# Designing an antibody Fv against a YokE-like PH domain-containing protein

The target is a YokE-like PH domain-containing protein from Methanimicrococcus.

Target sequence: MEDILIDVRKKLSEKGFIQNDLLTWGMKREASISLNRENVFFGIKDGEFMILPFTDFNTVLYDQVKYYKKGEVEIKFLSFFGTFKITFKNGSKKKSTKYGLLAGREDIKEIILVFYD

Starting Fv, numbered sequentially along each chain: VH: DVQLQESGPSLVKPSQTLSLTCSVTGDGRPPEYLSWIRKFPGNRLEYMGYVDILDRKEYNPSLKSRISITRDTSKNQYYLDLNSVTTEDTATYYCANEALVYWGQGTLVTVSA VL: DIVLTQSPATLSVTPGNSVSLSCRASQSIDDDLHWYQQKSHESPRLLIKAADERASGIPSRFSGSGSGTDFTLSINSVETEDFGMYFCQQDDEFPLTFGGGTKLEIK

Structure prediction before any mutation:
């Protein structure tokens, strides 16, 4: 699992999607029972937080990449369950989504540190 | 679709180890986290702990010295062991997937001499 | 541990009427509050996740609201299949905790 992240980090850095080789991934926690679970990569570029969907490690949905500025999202890692929580802001409205991180838990901590620097 | 089912003994004597199995079936991928929850007489629910697909674990501090949650990767099965049980451990035991969306049917375990 | 206090303990309602169930957390838990229904001899069924999002397949007569410490589950025009126990649950802090439940029963 960590070996494949090494290759993905290199590829995404070379394509200019991330900086500092900071990359992790998670699966969205939801009520879904289907095989269509949302997988996403997380990274950082130019101080912005990146979300990049993928279906498997060889099939990345580059045209669906999104970048968020500090005021647009709050990001937080909860130590238990390896839970990464993203709270999206739309004016006074807040809505959070949780992702499970199976790998790259130290990377997400550094991503959070860099994002809020 | 994922289905969860608990199995094991319905009667356990005090001081023994309560051992339960959660079998995961269906055409979905394995749960990211498999949780155990129990419901005491009187409708009180207690979260017991979890194991993930990389064998990382976290247990409710109230049970930490007595609880073990493990899994068998080849059988898609998850196990709960609760040591040194007393009558206060009588409850219906459930397994559930990540986010506690899908629960097994539950199995009543009575601890009695 | 985060304590979730549900009220009332029992709620009697005539089918067709609307009800609201309360869950109060001992500290702010943002929107990390989930609602479950449990009927006799059944496992819990997720109704509402993240305070206000209906789970898949849940009828629109169920809705959730609140954030921080005060949360409400509303059932508009209660149907006979809605009678049973309702629990709130938080996952903002480990261990996950549940409320004591509200029994919804026929008046």
């Amino acid at each position: 699992m960590e070996d494949i992240l090494i290759d993905v980090r290199k590829k995404l850095s070379e394509k200019g999607f991330i900086q500092n080789d900071l990359l992790t991934w998670g699966m969205k926690r939801e009520a879904s029972i289907s095989l269509n679970r949302e997988n996403v990569f997380f990274g950082i570029k130019d101080g912005e937080f990146m979300i990049l969907p993928f279906t498997d490690f060889n099939t990345v949905l580059y045209d669906q990449v999104k970048y968020y500025k500090k005021g647009e999202v709050e990001i937080k890692f909860l130590s238990f369950f390896g839970t990464f929580k993203i709270t999206f802001k739309n004016g006074s409205k807040k809505k959070s989504t949780k992702y499970g991180l199976l790998a790259g838990r130290e990377d997400i901590k550094e991503i959070i540190l860099v994002f809020y620097d | 679709d994922v289905q969860l089912q608990e199995s094991g003994p319905s009667l356990v004597k005090p001081s023994q180890t309560l051992s339960l199995t959660c079998s995961v079936t269906g055409d979905g991928r394995p749960p990211e986290y498999l949780s155990w929850i129990r419901k005491f007489p009187g409708n009180r629910l207690e979260y017991m702990g979890y194991v993930d697909i990389l064998d990382r674990k976290e247990y409710n501090p109230s049970l930490k010295s007595r609880i073990s949650i493990t899994r068998d990767t080849s059988k898609n099965q998850y196990y709960l062991d609760l040591n040194s049980v007393t009558t206060e451990d009588t409850a219906t035991y459930y397994c559930a997937n990540e986010a506690l969306v899908y629960w097994g049917q539950g199995t009543l375990v009575t601890v009695s001499a | 541990d985060i304590v979730l206090t549900q009220s009332p303990a029992t709620l009697s309602v005539t089918p067709g009427n609307s009800v609201s169930l309360s869950c109060r957390a001992s500290q702010s838990i943002d929107d990390d509050l989930h609602w479950y229904q449990q009927k006799s001899h059944e496992s819990p069924r997720l109704l509402i996740k993240a305070a206000d999002e209906r789970a898949s397949g849940i009828p629109s007569r169920f809705s959730g609201s609140g954030s921080g410490t005060d949360f409400t589950l509303s059932i508009n025009s209660v149907e006979t299949e809605d009678f049973g126990m309702y629990f709130c649950q938080q996952d903002d802090e480990f261990p996950l905790t549940f409320g004591g439940g509200t029994k919804l029963e026929i008046k």

All structures and outcomes here are computed predictions, not laboratory measurements.

## Around target F80, F81 and K98

What does heavy-chain Y50N do in CDR-H2? The mutant ranks about level with the parent, the best design so far, and is not kept. Tyrosine packs against target F81 and hydrogen-bonds to its backbone. Asparagine keeps only the packing, while heavy-chain E58 takes over the hydrogen bond and heavy-chain D52 loses its salt bridge to target R105. The large ring appears dispensable.

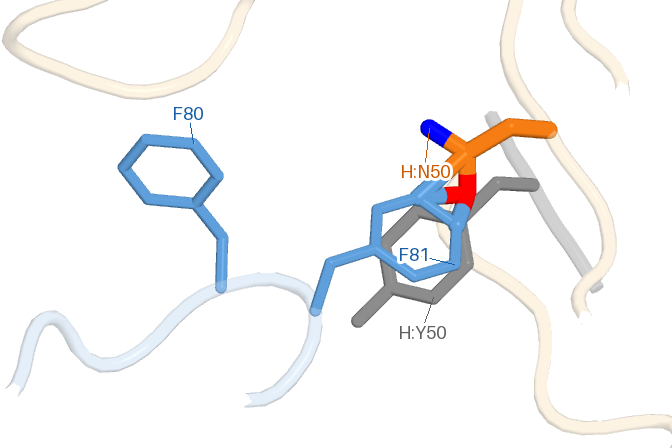
Heavy-chain Y50N beside target F80 and F81, with the old side chain gray, the new one orange and target residues blue. Throughout, dashed lines are the polar contacts of just the one model drawn; some don't hold up in repeat predictions, and the text doesn't count them.

How does light-chain D31E+D52N+D91I+L96I fare? It is predicted to bind far worse, and the parent stays. In the parent, light-chain D31 hydrogen-bonds to target S96, D91 pairs with target K98, and L96 rests on target F80 and F81. The mutant has no reliable placement. Isoleucine cannot balance a lysine's charge, which may matter, but no single edit can be blamed.

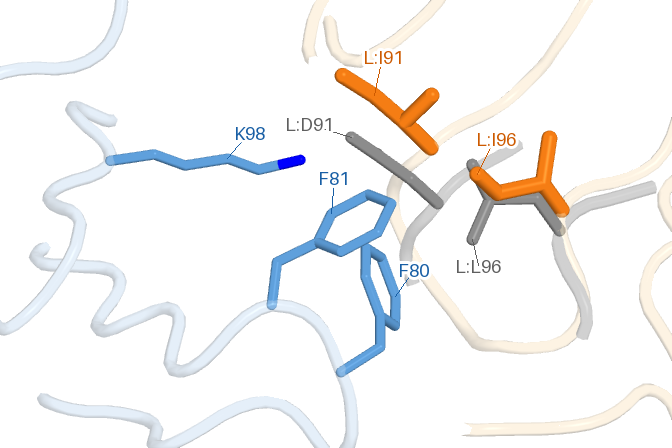
Light-chain D91I and L96I with target F80, F81 and K98.

What about heavy-chain L54I+V101E with light-chain S56N+L96M? This mutant ranks worse and is dropped. Its position on the target is uncertain, so new contacts cannot be read. Possible costs include putting a charge where heavy-chain V101 packs on target A31, and reshaping light-chain L96 beside the target's phenylalanines.

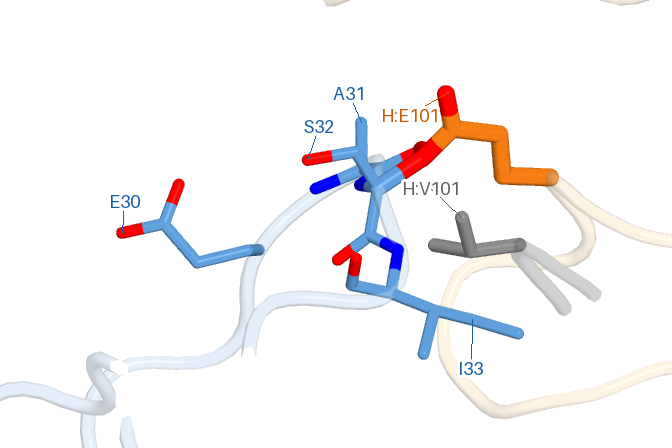
Heavy-chain V101E near target E30, A31, S32 and I33.

How does heavy-chain Y33P+Y50W+A99S with light-chain D31V compare? Predicted binding is worse, so the parent remains. Both heavy-chain tyrosines originally lie against target F81, and Y33 also meets target R29. Proline removes one ring, tryptophan enlarges the other, and valine cannot reproduce light-chain D31's hydrogen bond to target S96. Without a dependable model of the complex, these remain possible explanations.

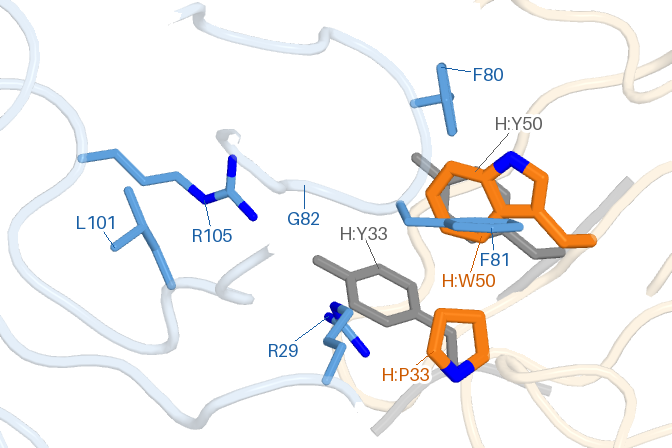
Heavy-chain Y50W and Y33P with target residues including R29, F80 and F81.

What follows from heavy-chain L54Y+Y102T with light-chain K49N+D91E? The ranking hardly moves, and none of the edits is kept. Heavy-chain Y54 gains packing on target L102 and light-chain N49 on target A31, while heavy-chain T102 gives up most of the contact with target I33. Light-chain E91 retains the salt bridge to target K98 and also reaches target R29, where heavy-chain E32 loses its pairing. Gains and losses may cancel.

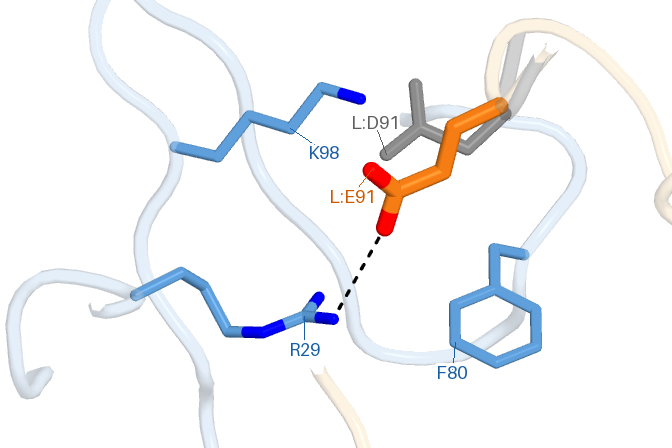
Light-chain D91E with target R29, F80 and K98.

## The heavy-chain loops and their light-chain neighbours

Does heavy-chain P30F matter on its own? The mutant ranks much like the parent and is set aside. Neither proline nor phenylalanine at this CDR-H1 position makes lasting contact with the target, so the added ring seems to have nothing to pack against.

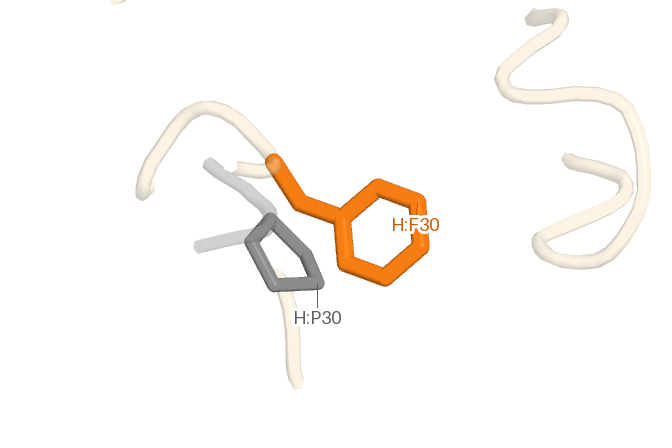
Heavy-chain P30F, with no target residue close enough to be drawn.

What happens with heavy-chain Y102N in CDR-H3? Predicted binding is essentially unchanged, and tyrosine stays. Asparagine loses the packing on target I33. Elsewhere, light-chain D92 gains a salt bridge to target K85 and heavy-chain Y47 leaves target F81. The I33 contact appears to be one this parent can spare.

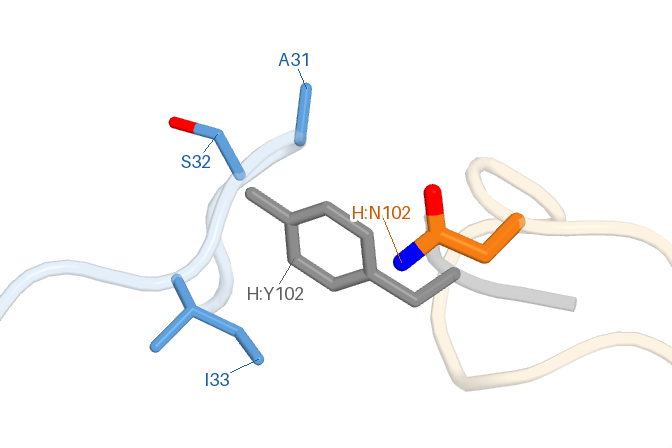
Heavy-chain Y102N beside target A31, S32 and I33.

Where does heavy-chain D27R+Y33H+Y50H with light-chain D32L land? It ranks below the parent and is not carried forward. Light-chain D32 originally forms salt bridges with target K85 and K98, which leucine cannot do, and both heavy-chain tyrosines on target F81 become smaller, more polar histidines. Either change could contribute, but the mutant's placement is too uncertain to say.

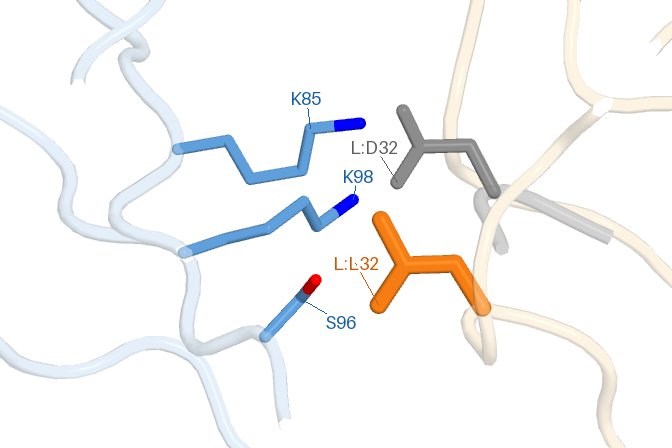
Light-chain D32L with target K85, S96 and K98.

What comes of heavy-chain P30F+Y50N with light-chain A50L+A55V? This mutant is predicted to bind better and becomes the parent. In CDR-L2, light-chain L50 reaches target S96 and V55 packs on target A31, where the alanines made little or no contact. Heavy-chain F30 forms a backbone hydrogen bond with target R37. Heavy-chain N50 stays on target F81, joined by D52 and E58, although heavy-chain Y47 and light-chain L96 lose that contact.

Neither heavy-chain edit helped alone, so the larger CDR-L2 side chains are plausible contributors. The edits may also depend on one another.

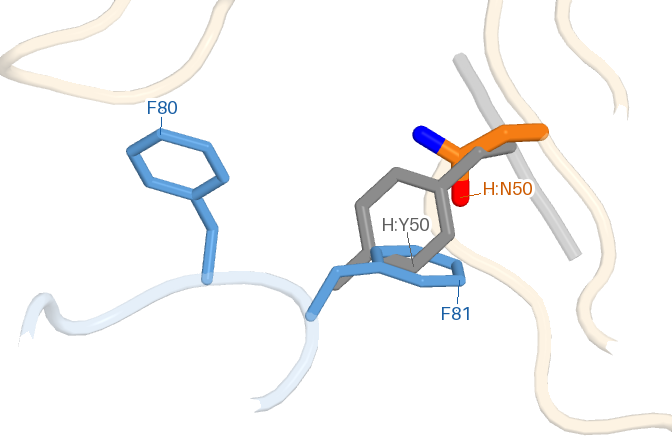
Heavy-chain Y50N next to target F80 and F81.

## CDR-L3, CDR-H1 and CDR-H2 along the target's loops

What is the effect of light-chain D92S? The mutant ranks better and takes over as the parent. Aspartate forms a salt bridge with target K76, whereas serine only grazes target L78 and F80. Heavy-chain D52 also slips off target F81. These lost contacts do not explain the gain. Perhaps a small neutral residue is easier to accommodate beside hydrophobic groups, especially as light-chain D30 already pairs with target K76.

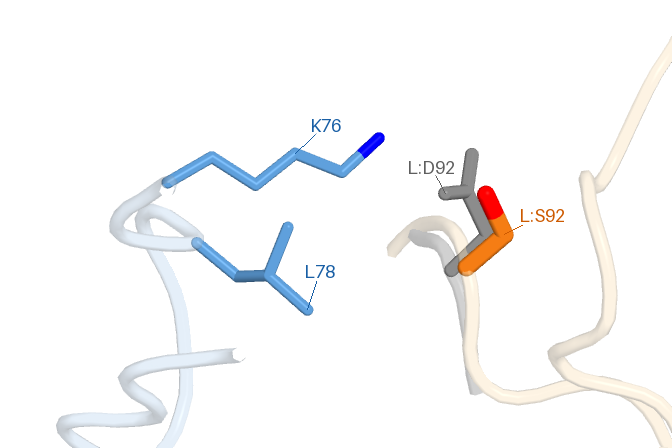
Light-chain D92S with target K76 and L78.

Does heavy-chain P31V change anything? Its rank is about the same, so proline stays. Proline brushes target R37, and valine makes no consistent contact. Heavy-chain E32 gains a salt bridge to that arginine, while heavy-chain R29 moves away, shedding both packing and a like-charge approach. Heavy-chain V2 also loses its packing on target I33, so the rearrangement may be an even trade.

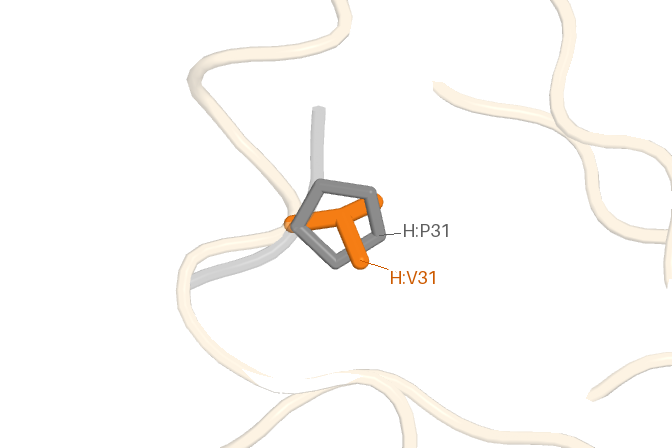
Heavy-chain P31V, with no target residue near enough to appear.

What does heavy-chain Y33F do? It is predicted to bind about as well as the parent and is not adopted. Both rings pack on target F81, which suggests that the tyrosine hydroxyl adds little here.

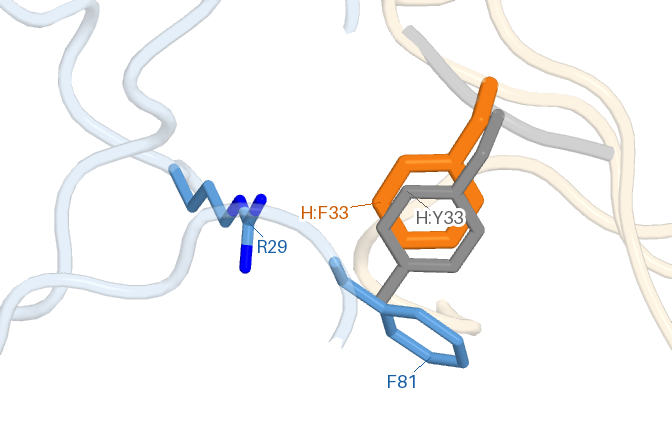
Heavy-chain Y33F with target R29 and F81.

And heavy-chain E58V in CDR-H2? Predicted binding is better, making this mutant the parent. Glutamate lies against target F80 and F81, while valine packs only on F81. Holding a carboxylate against aromatic rings costs it favourable contact with water, so a compact nonpolar side chain probably suits this patch despite touching less of it.

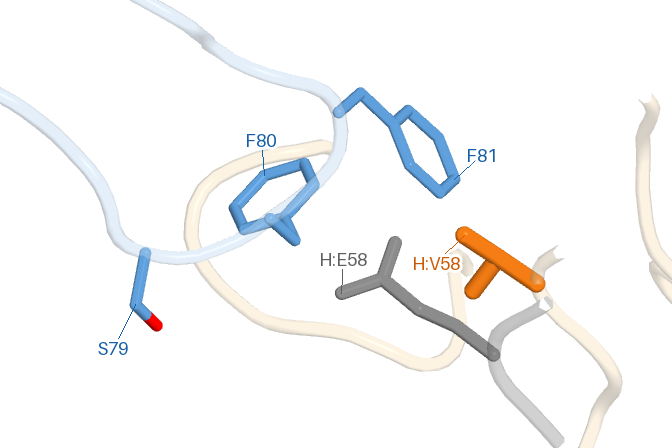
Heavy-chain E58V with target S79, F80 and F81.

How does light-chain L96D in CDR-L3 turn out? It ranks far worse and is discarded. In this parent, leucine packs on both target F80 and F81. Aspartate scarcely reaches F80, the Fv shifts on the target, and heavy-chain N50 loses F81 as well. This single edit suggests that the site needs nonpolar bulk and tolerates a charge poorly.

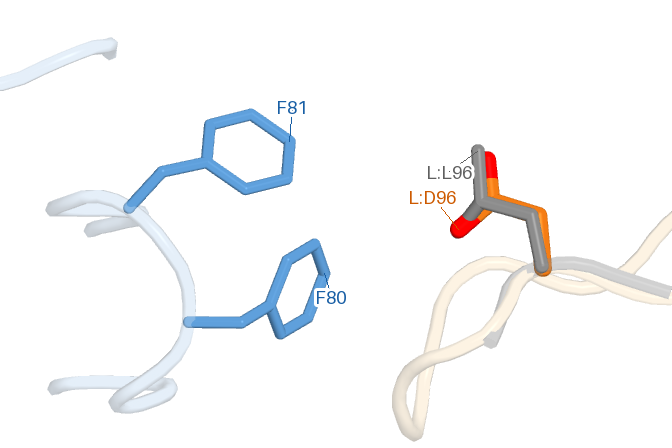
Light-chain L96D with target F80 and F81.

What results from heavy-chain R29I+F30I+R56D+V58Q? The mutant is predicted to bind far worse, leaving the parent in place. Heavy-chain I29 trades target R37 for packing on target I33 and L35, and I30 loses the backbone hydrogen bond to R37. Heavy-chain D56 loses the hydrogen bond to the backbone of target L102 and forms no salt bridge with target R105. Heavy-chain Q58 still meets target F81, but light-chain L96 no longer does.

Removing two like-charge approaches looks attractive, yet the lost hydrogen bonds and packing may outweigh it. The individual effects cannot be separated.

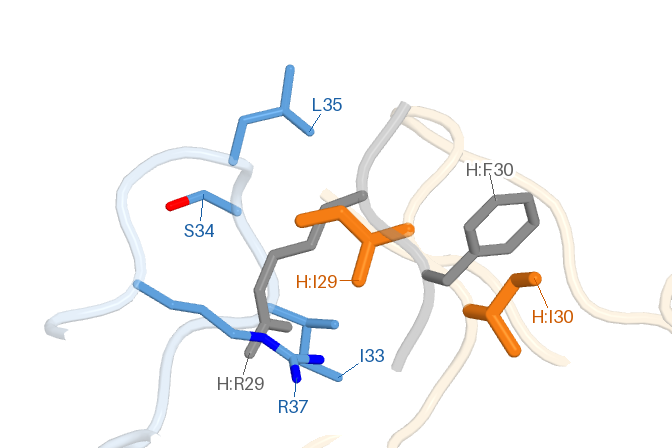
Heavy-chain R29I and F30I with target I33, S34, L35 and R37.

## CDR-L2 beside target A31

What does light-chain V55S change? The ranking holds roughly steady, and valine is retained. In this parent it only skims target A31, S32 and I33, and serine makes no stable contact. Valine therefore seems to contribute little at this stage.

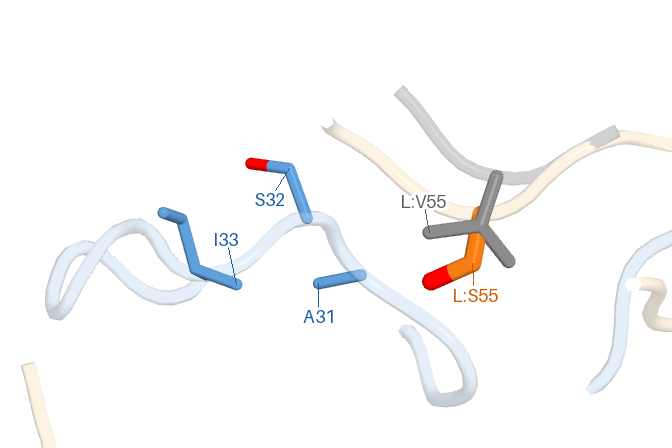
Light-chain V55S near target A31, S32 and I33.

## The interface as a whole

The best design carries heavy-chain P30F+Y50N+E58V and light-chain A50L+A55V+D92S. It ranks far better than the starting Fv, and its interface is modelled with confidence.

Its sequence: VH: DVQLQESGPSLVKPSQTLSLTCSVTGDGRFPEYLSWIRKFPGNRLEYMGNVDILDRKVYNPSLKSRISITRDTSKNQYYLDLNSVTTEDTATYYCANEALVYWGQGTLVTVSA VL: DIVLTQSPATLSVTPGNSVSLSCRASQSIDDDLHWYQQKSHESPRLLIKLADERVSGIPSRFSGSGSGTDFTLSINSVETEDFGMYFCQQDSEFPLTFGGGTKLEIK

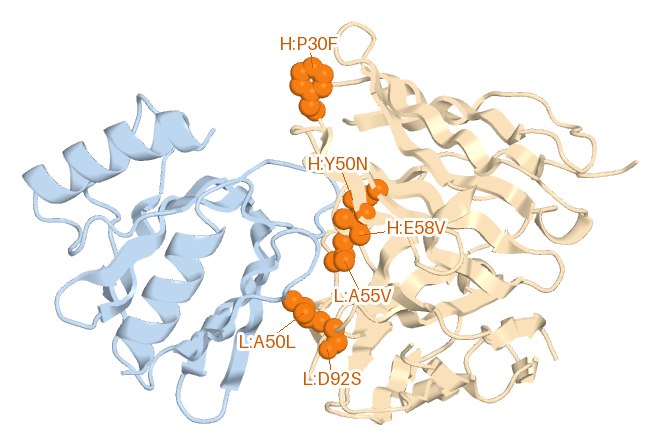
The whole final complex, with the target pale blue, the binder pale orange and side chains that differ from the start as orange spheres.

The predictions favor a largely nonpolar cradle for target F80 and F81, formed by heavy-chain Y33, Y47, N50 and V58 with light-chain F94 and L96. Either tyrosine or phenylalanine serves at heavy-chain 33, and heavy-chain 50 need not be aromatic. Valine is preferred to glutamate at heavy-chain 58, and leucine strongly to aspartate at light-chain 96.

Beside this patch, the models pair acids with the target's lysines: light-chain D30 with K76, D31 and D32 with K85, and D32 and D91 with K98. Mutants removing D31, D32 or D91's charge rank worse, though always alongside other edits. More acid is not automatically better, since serine is favored at light-chain 92.

Around the edges, the best design packs light-chain L50 on target S96 and heavy-chain I53 and L54 on target L102. It also keeps the hydrogen bonds from heavy-chain F30 to target R37 and from heavy-chain R56 to target L102. Overall, the predictions favor preserving these contacts, keeping acids on the lysines, and avoiding charge against the target's two phenylalanines.